Student: How does a nanobody grip a site where greasy methionines and phenylalanines lie among polar side chains and backbone groups that need hydrogen bonds? The target is a DUF2867 domain-containing protein from Flavobacteriaceae.

Target: MKVKLEDTPDTSGIKHALSKVDFKDTFSTTNHVHSLDTIMTMIFGTMPRWVMYLMDLRNALVKRLGLETVNPRDFDEQTKIGDENAFFKIYSREKNEIVLGADDKHLNFRVSIYNSNAPKHNIKVTTLVEYNNLLGKVYMGVIKPFHVLVVKHMVKQAYHIEKNLI

Starting nanobody: QVQLQESGGGLVQPGGSLRLSCAASGDVSSIRAVGWYRQSPGKQRELVATINNYGFKIHVYSVKGRFTISRENAKNAWYLQMNSLKPEDTGVYYCHAYFPGNRFSWGQGTQVTVSS

A model of the two together, with the target as the first chain:
């Protein structure tokens, strides 16, 4: 199984990622070949068309609830350096863990990418969410099934087994 | 094959600015994401910023507000605008392209030196 749902690990990055954690989940995969920076690029650097359609649906629902949208198609963007919806930030980097994310007025979100160095499922990707208001809580409840589908696919993109045969 | 060529490095005083360019040639349509990495003296390469084909940008927190990654589709070029440079930003900066099938390509690197 390339991607597995797991209990959230107890790491320094996760402990300090948010002041309050209202939602968390952890999906794991196996990769002993690439650095955490490369694994982060693999997770966030490839988005197939069906993921983009799900993000469009998510953004349409968010607009109807009065939440801010994230538009990954906005390429023109020297003038968008201050646009927090245009990029994620890396909040911490340690030997075995990167924490990245973004804040908006309704919720704060973090992703931990952690290498446990276990033989299998060593790469653990944890989503953490803090609700800033009721709309953030309602939004998360609405998008949770879509979140699971998208995150499992994104974590699967980081799967890599070095083949030594032949 | 994709070839990556960096340019725009050099010597600059603290507080100064540089704009790095990464020009891609060959089968550039296969590129899924481009990142800028830096290698400081005595350290391993680390990611500074990355941008994918859909405009998602990630910057490391230590360069937030000072560095900006961007892409110019018409020229198959990616840029790293570096403002308010500090001596700790000194290093070799590499362009890094990510492709389907977990393939990667590196440029040759461009030296950035921040010194008074």
């Amino acid at each position: 199984m390339k991607v597995k749902l797991e209990d959230t690990p107890d790491t320094s990055g996760i402990k300090h990622a948010l002041s309050k954690v209202d939602f968390k989940d952890t999906f794991s995969t196996t990769n002993h070949v690439h650095s955490l920076d490369t694994i982060m690029t693999m997770i966030f650097g490839t988005m197939p068309r069906w993921v983009m359609y799900l993000m469009d649906l998510r953004n349409a629902l968010v607009k109807r609830l009065g939440l801010e949208t994230v538009n990954p198609r906005d390429f023109d963007e020297q003038t968008k350096i201050g646009d927090e919806n245009a990029f994620f930030k890396i909040y911490s980097r340690e030997k075995n863990e990167i924490v990245l994310g973004a804040d908006d007025k309704h919720l704060n979100f973090r992703v931990s990418i952690y290498n446990s160095n276990a033989p299998k499922h060593n790469i653990k990707v944890t989503t953490l969410v803090e609700y800033n208001n009721l709309l953030g809580k309602v939004y998360m409840g609405v998008i949770k099934p879509f979140h699971v589908l998208v995150v499992k696919h994104m974590v699967k993109q980081a799967y890599h087994i070095e083949k030594n045969l032949i | 094959q994709v070839q990556l060529q960096e340019s725009g490095g050099g010597l600059v005083q603290p507080g100064g600015s540089l704009r790095l360019s990464c020009a891609a040639s060959g089968d550039v349509s296969s590129i899924r994401a481009v990142g800028w990495y830096r290698q400081s003296p005595g350290k391993q390469r680390e990611l500074v910023a990355t941008i994918n084909n859909y405009g998602f940008k990630i910057h490391v927190y230590s360069v937030k507000g000072r560095f900006t990654i961007s892409r110019e589709n018409a020229k198959n070029a990616w840029y790293l605008q570096m403002n308010s440079l500090k001596p700790e930003d000194t290093g070799v900066y590499y362009c890094h392209a990510y492709f389907p099938g977990n393939r990667f390509s590196w440029g040759q690197g461009t030296q950035v030196t921040v010194s008074s």

Tutor: It has to cover the nonpolar surface while giving buried polar groups partners in place of water. Every structure and outcome here is a computed prediction, with no binding measurement behind it. Numbering is sequential along each chain and follows no antibody scheme. Each step mutates the reference, meaning the best binder so far.

Student: Does the Y98F variant hold the target more tightly?

Tutor: Seemingly not; its predicted grip loosens. Without its hydroxyl, this CDR3 ring still lies against target M42 and also meets T46. Nearby, binder N102 trades its hydrogen bond to target H160 for one to the Q157 backbone, and binder F104 leaves target H34. The hydroxyl may help position the loop.

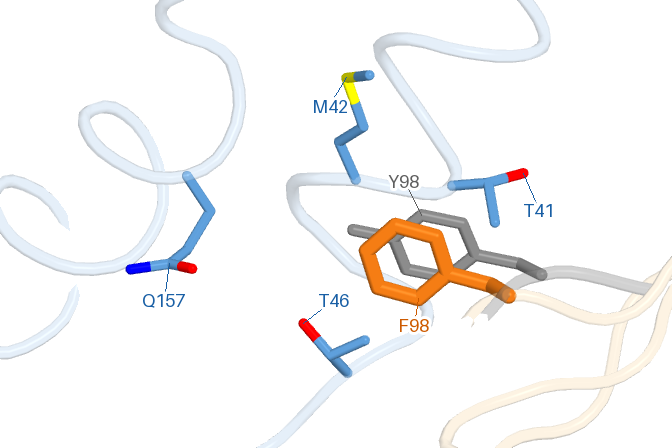
Y98F near target T41, M42, T46 and Q157, with the old side chain gray, the new one orange and target residues blue. Here and below, any dashes link polar atoms that lie close in one sampled model; a bond that most other predictions lack is treated as absent in the text.

Student: Suppose P100R were present. Would the nanobody become a poorer binder?

Tutor: No, a better one in the prediction, so R100 joins the reference. Neither proline nor arginine makes lasting target contact at this CDR3 position. Binder K57 gains contact with target E84, but that does not clearly explain the benefit.

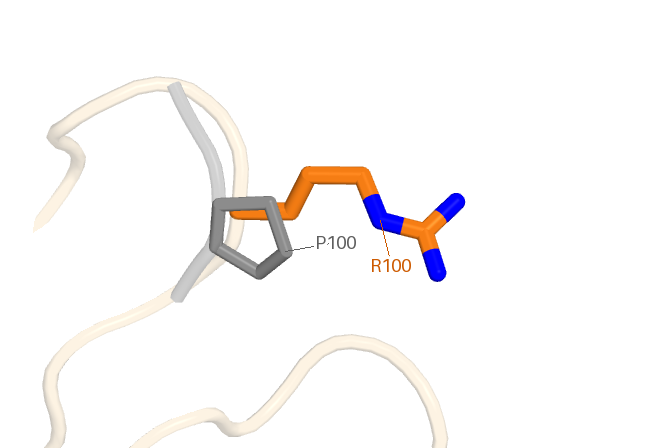
P100R, with no target residue near enough to draw.

Student: Claim: the N52L variant and the reference bind about equally. True or false?

Tutor: True, as modelled, so N52 stays. This CDR2 asparagine hydrogen-bonds to the target's F44 backbone and touches G45, whereas leucine just rests against F44. Binder Y54 picks up a bond to that backbone, which may compensate.

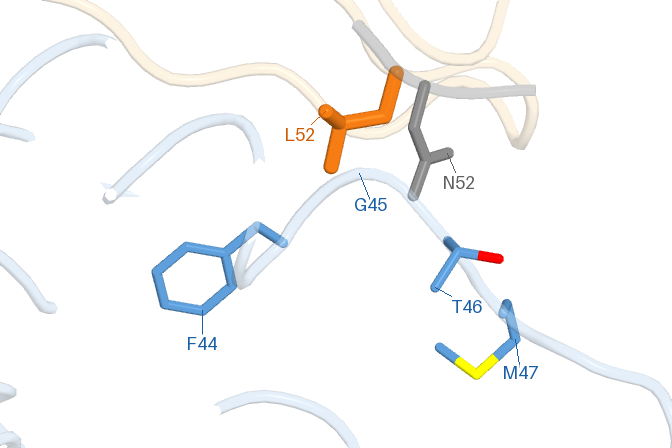
N52L beside target F44, G45, T46 and M47.

Student: Could you tell me whether I58M gives the target a stronger partner?

Tutor: No, a weaker one is predicted. This CDR2 isoleucine nestles among target M40, F44 and I90. Methionine meets F44 and F88, the binder shifts, and its N52 loses the backbone bond. A flexible, unbranched chain apparently fits this hydrophobic patch less well.

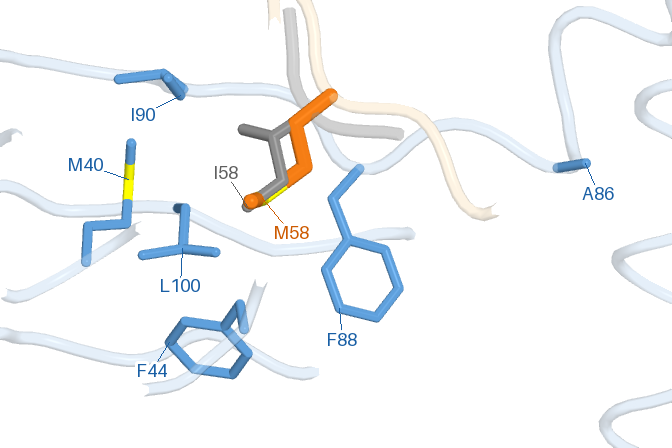
I58M among target M40, F44, F88 and I90.

Student: Hypothetically, would I58V make binding worse or better?

Tutor: Far worse, by prediction. Valine keeps the branching and is only one carbon smaller, yet no reliable bound arrangement emerges. There are no new contacts to interpret, but it may underfill the patch.

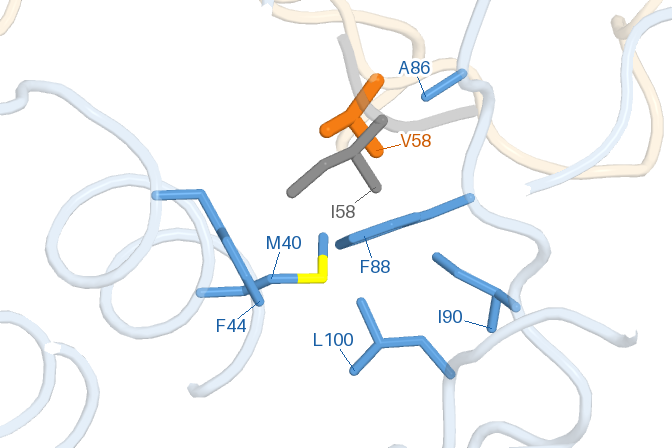
I58V with target M40, F44, I90 and L100.

Student: Does the F104G variant grip the target more tightly?

Tutor: Seemingly not; its computed grip loosens greatly, and its placement becomes uncertain. The CDR3 phenylalanine covers target H34, T38 and M42. Glycine removes that cover and makes the backbone more flexible, and either could hurt.

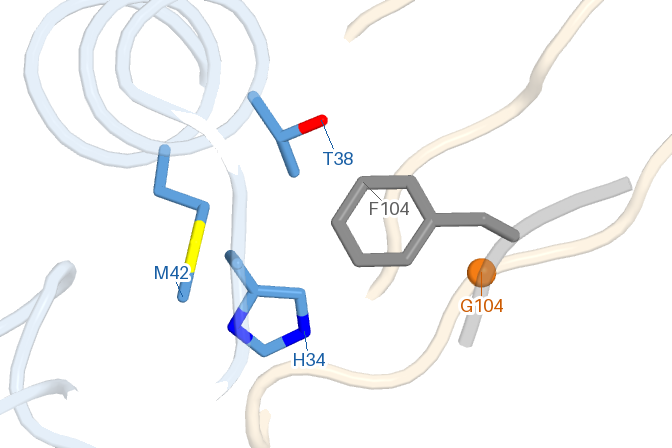
F104G facing target H34, T38 and M42.

Student: Suppose the binder carried I58H. Would it be poorer?

Tutor: Yes, far poorer in the model, which finds no trustworthy way to seat it. A flat, polar imidazole is probably a bad substitute for isoleucine against target M40, F44 and I90.

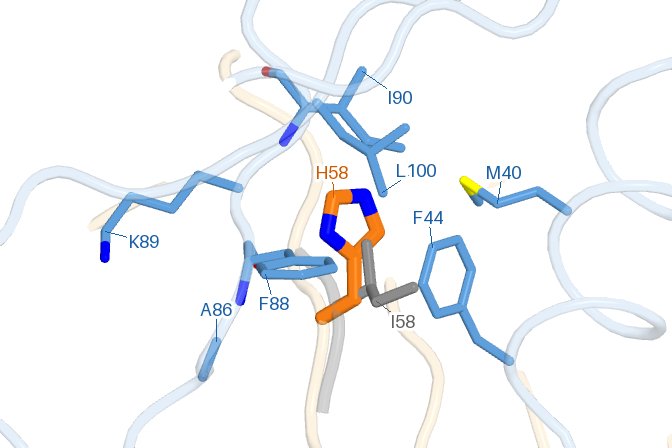
I58H laid onto the earlier design's pose, near target M40, F44, F88 and I90.

Student: True or false: the Y98H variant binds about as well as the reference?

Tutor: False; it is expected to bind worse. In the current reference, tyrosine spans target T41, M42 and G45, while histidine keeps only M42. The smaller ring seems to cover too little, though the phenylalanine result suggests that ring size is not everything.

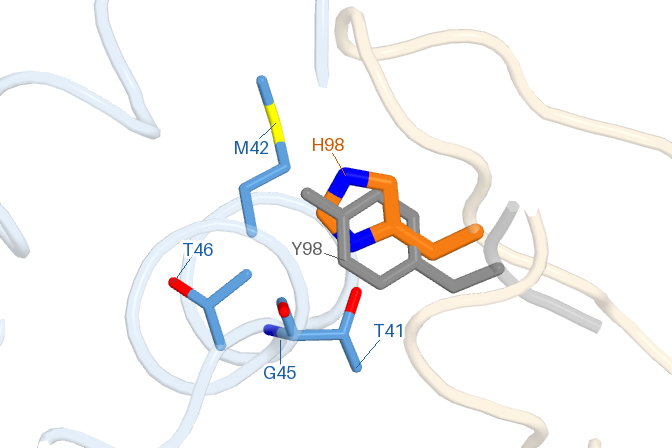
Y98H against target T41, M42, G45 and T46.

Student: Can you say whether T50V makes a stronger partner than the reference?

Tutor: No, an equivalent one, as computed, and T50 remains. Threonine and the similarly shaped valine both just graze target T41 from CDR2, so the hydroxyl appears to contribute little.

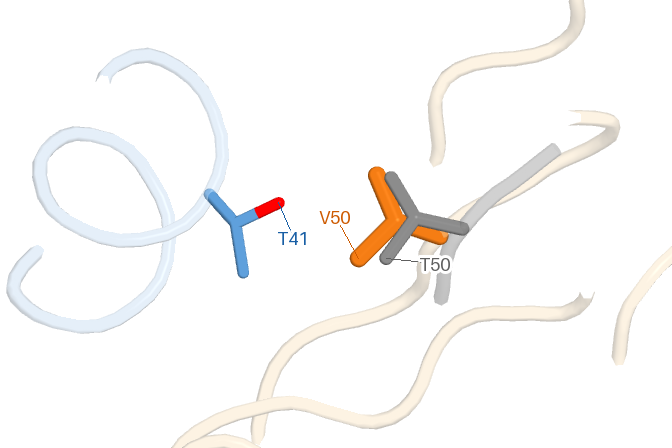
T50V next to target T41.

Student: Would H96Y make the binder worse or better?

Tutor: Much worse, the prediction says. This CDR3 histidine only brushes target T38. Tyrosine presses against target T41 and hydrogen-bonds to it, but the binder moves, losing its Y37 contact with target D37 and its L47 backbone bond to target R93. The added bulk may lever the framework away.

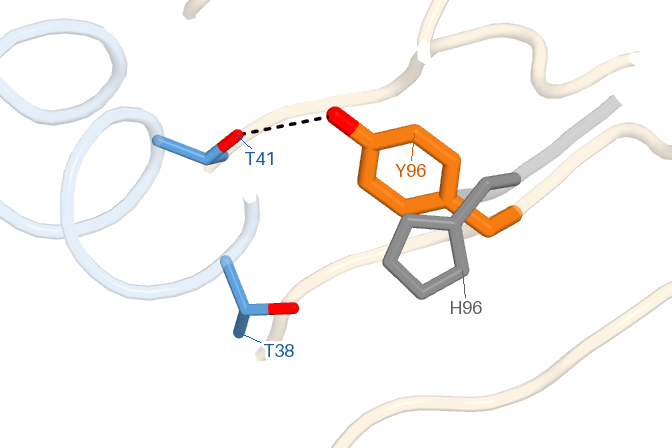
H96Y near target T38 and T41.

Student: Does A33T tighten the hold on the target?

Tutor: Seemingly not; the modelled hold loosens. Alanine in CDR1 scarcely reaches target T41 and G45. Threonine contacts both and bonds to the G45 backbone, but binder L47 loses its bond to target R93, and binder N102 leaves target M42. Again, a local gain seems to cost fit elsewhere.

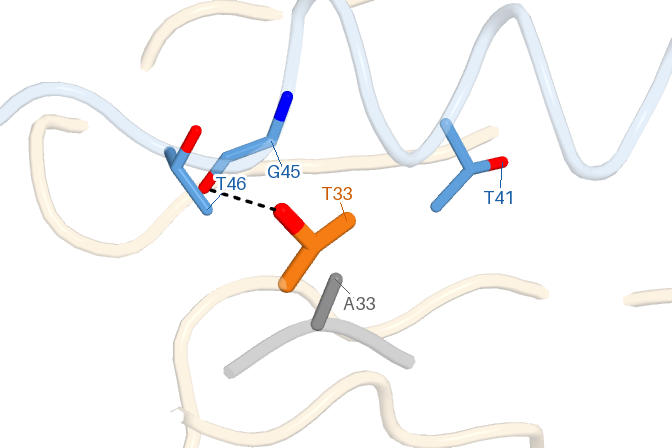
A33T beside target T41, G45 and T46.

Student: Suppose N102Y were present. Would binding be poorer?

Tutor: Yes, poorer by prediction. Asparagine here in CDR3 rests on target M42. Tyrosine keeps that contact and adds H160, while binder Y98 loses target G45. The large ring may disturb its neighbours.

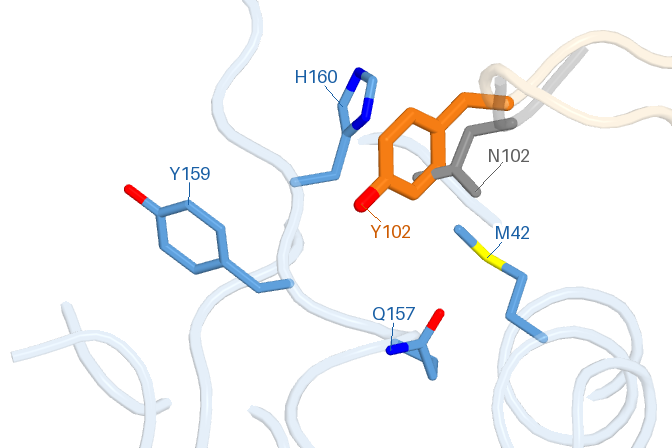
N102Y with target M42, Q157, Y159 and H160.

Student: Claim: N102A leaves binding about the same. True or false?

Tutor: False; computed binding is worse. Alanine only skims target H34 and M42, so it is probably too short to replace asparagine's contact. The salt bridge from binder E46 to target R93 also disappears.

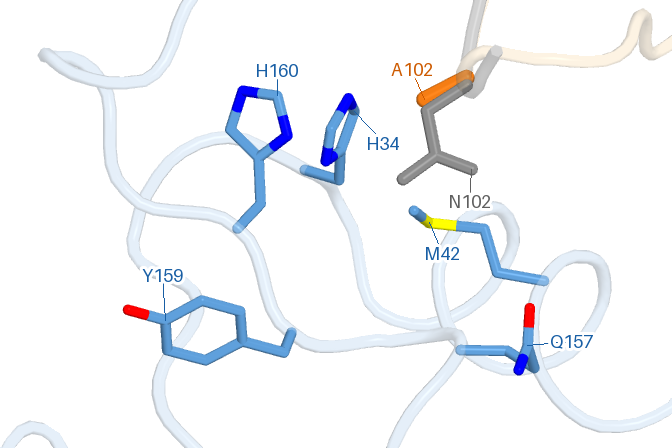
N102A near target H34, M42 and H160.

Student: Could you tell me whether N102Q offers the target a stronger partner?

Tutor: Yes, a stronger one is predicted, and the reference now carries Q102 alongside R100. Glutamine keeps the target M42 contact and hydrogen-bonds to H160 and the backbones of Q157 and Y159. Its extra methylene plausibly brings the amide within reach of these groups.

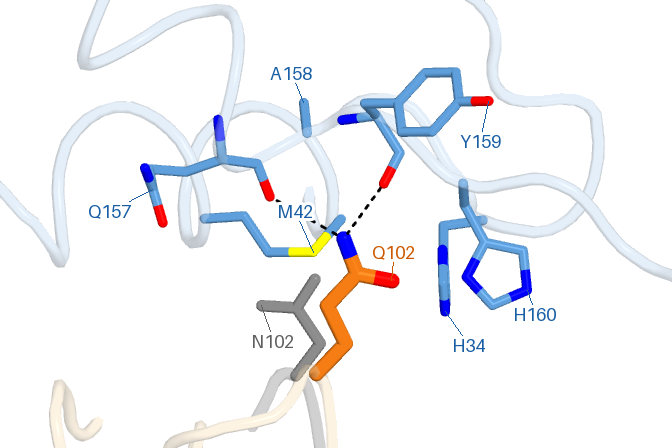
N102Q among target M42, Q157, Y159 and H160.

Student: Hypothetically, is binding worse or better with H59V?

Tutor: Better, as modelled, so V59 is carried forward too. Both residues pair their CDR2 backbone with that of target F88 and I90, so the contacts do not explain the gain. Valine favors an extended strand and may steady that pairing.

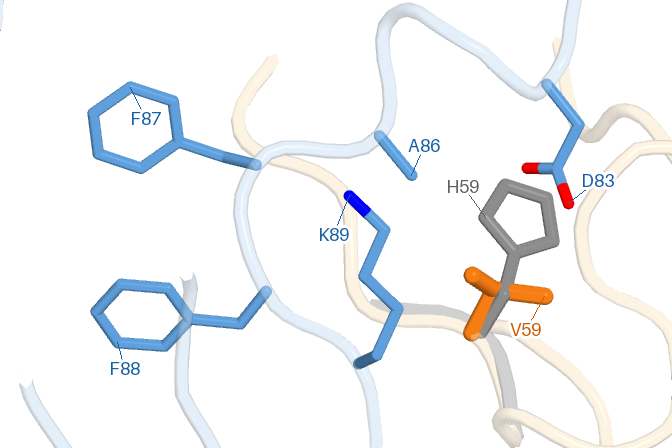
H59V alongside target F87, F88 and K89.

Student: Does the R32Y variant hold on more tightly?

Tutor: Seemingly not; its predicted grip stays similar, and R32 is retained. This CDR1 arginine touches target T46 and bonds to Q157, whereas tyrosine lies on G45 and T46. The binder shifts, with its Y98 exchanging target M42 and G45 for T38. Gains and losses may cancel.

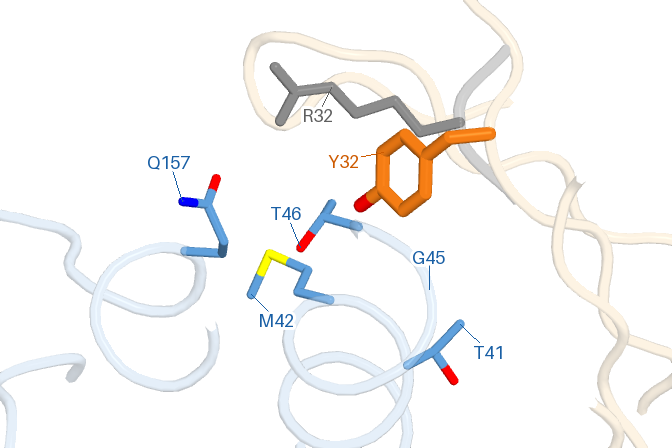
R32Y near target G45, T46 and Q157.

Student: Suppose the mutation is F56Y. Is the binder poorer?

Tutor: Yes, far poorer in the prediction. This CDR2 phenylalanine sits among target F44, M47, M52, F87 and F88. Tyrosine keeps most of those neighbours, swapping M52 for P72. That hardly accounts for so large a drop, but burying a hydroxyl in a greasy pocket could.

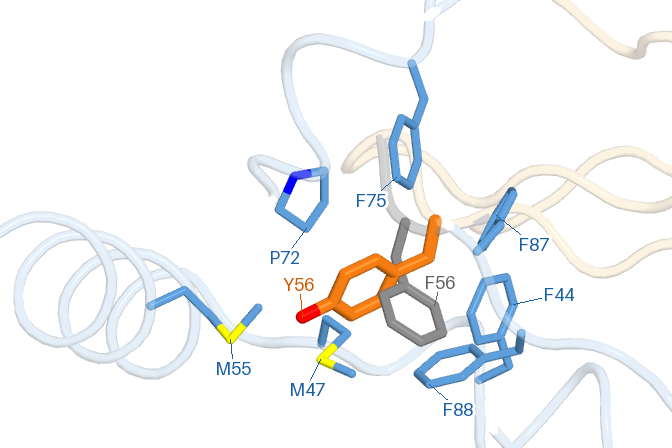
F56Y among target F44, M47, P72, F87 and F88.

Student: Claim: the Q102V variant and the reference bind about equally. True or false?

Tutor: False; the variant is expected to bind worse. Valine makes only glancing contact with target H34, M42 and H160. Its short, nonpolar side chain cannot supply glutamine's hydrogen bonds, which likely explains the loss.

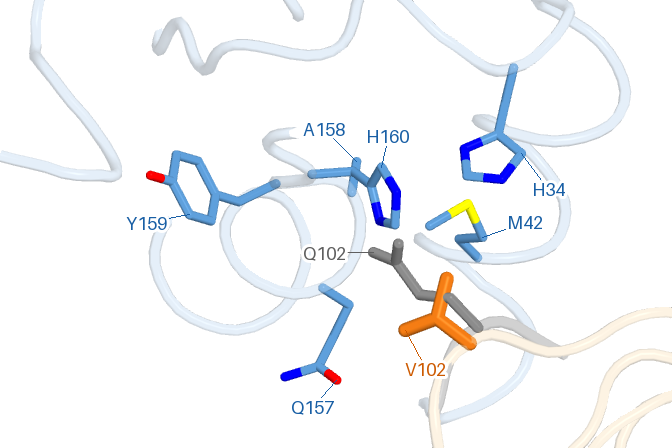
Q102V with target M42, Q157, Y159 and H160.

Student: Which design is best overall?

Tutor: The one combining P100R, N102Q and H59V. It is predicted to bind far better than the starting nanobody, and its interface is modelled with confidence.

Final sequence: QVQLQESGGGLVQPGGSLRLSCAASGDVSSIRAVGWYRQSPGKQRELVATINNYGFKIVVYSVKGRFTISRENAKNAWYLQMNSLKPEDTGVYYCHAYFRGQRFSWGQGTQVTVSS

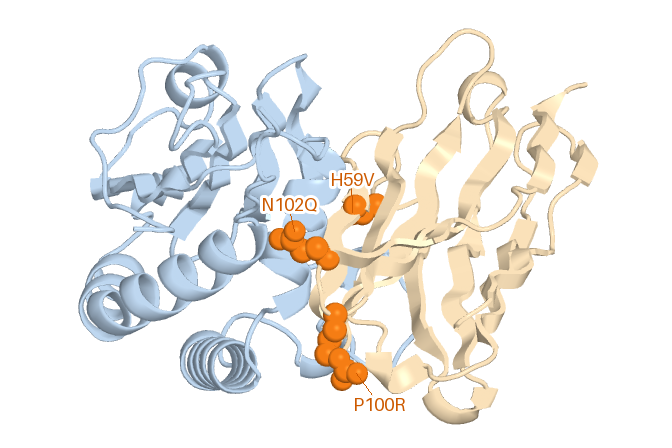
The whole final complex, with the target pale blue, the binder pale orange and side chains that differ from the start as orange spheres.

Student: What does this target want from a binder?

Tutor: The predictions favor closely fitted hydrophobic side chains in CDR2: phenylalanine at 56 for the target's aromatic and methionine pocket, and isoleucine at 58 for the patch around target M40, F44 and I90. Binder residues 57, 59 and 61 pair their backbones with the target strand at F88 and I90, and valine is preferred to histidine at 59.

In CDR3, they favor Y98 and F104 over the helix bearing target M42, and glutamine at 102, whose amide reaches target Q157, Y159 and H160. Arginine beats proline at binder position 100 without lasting contact, while positions 32, 50 and 52 each tolerate the one alternative tried.

They disfavor added polarity at binder positions 56 and 58, a changed shape at 58, trimming 98 or 104, short or aromatic replacements at 102, and extra bulk at 33 or 96, where a new hydrogen bond comes with lost contacts elsewhere.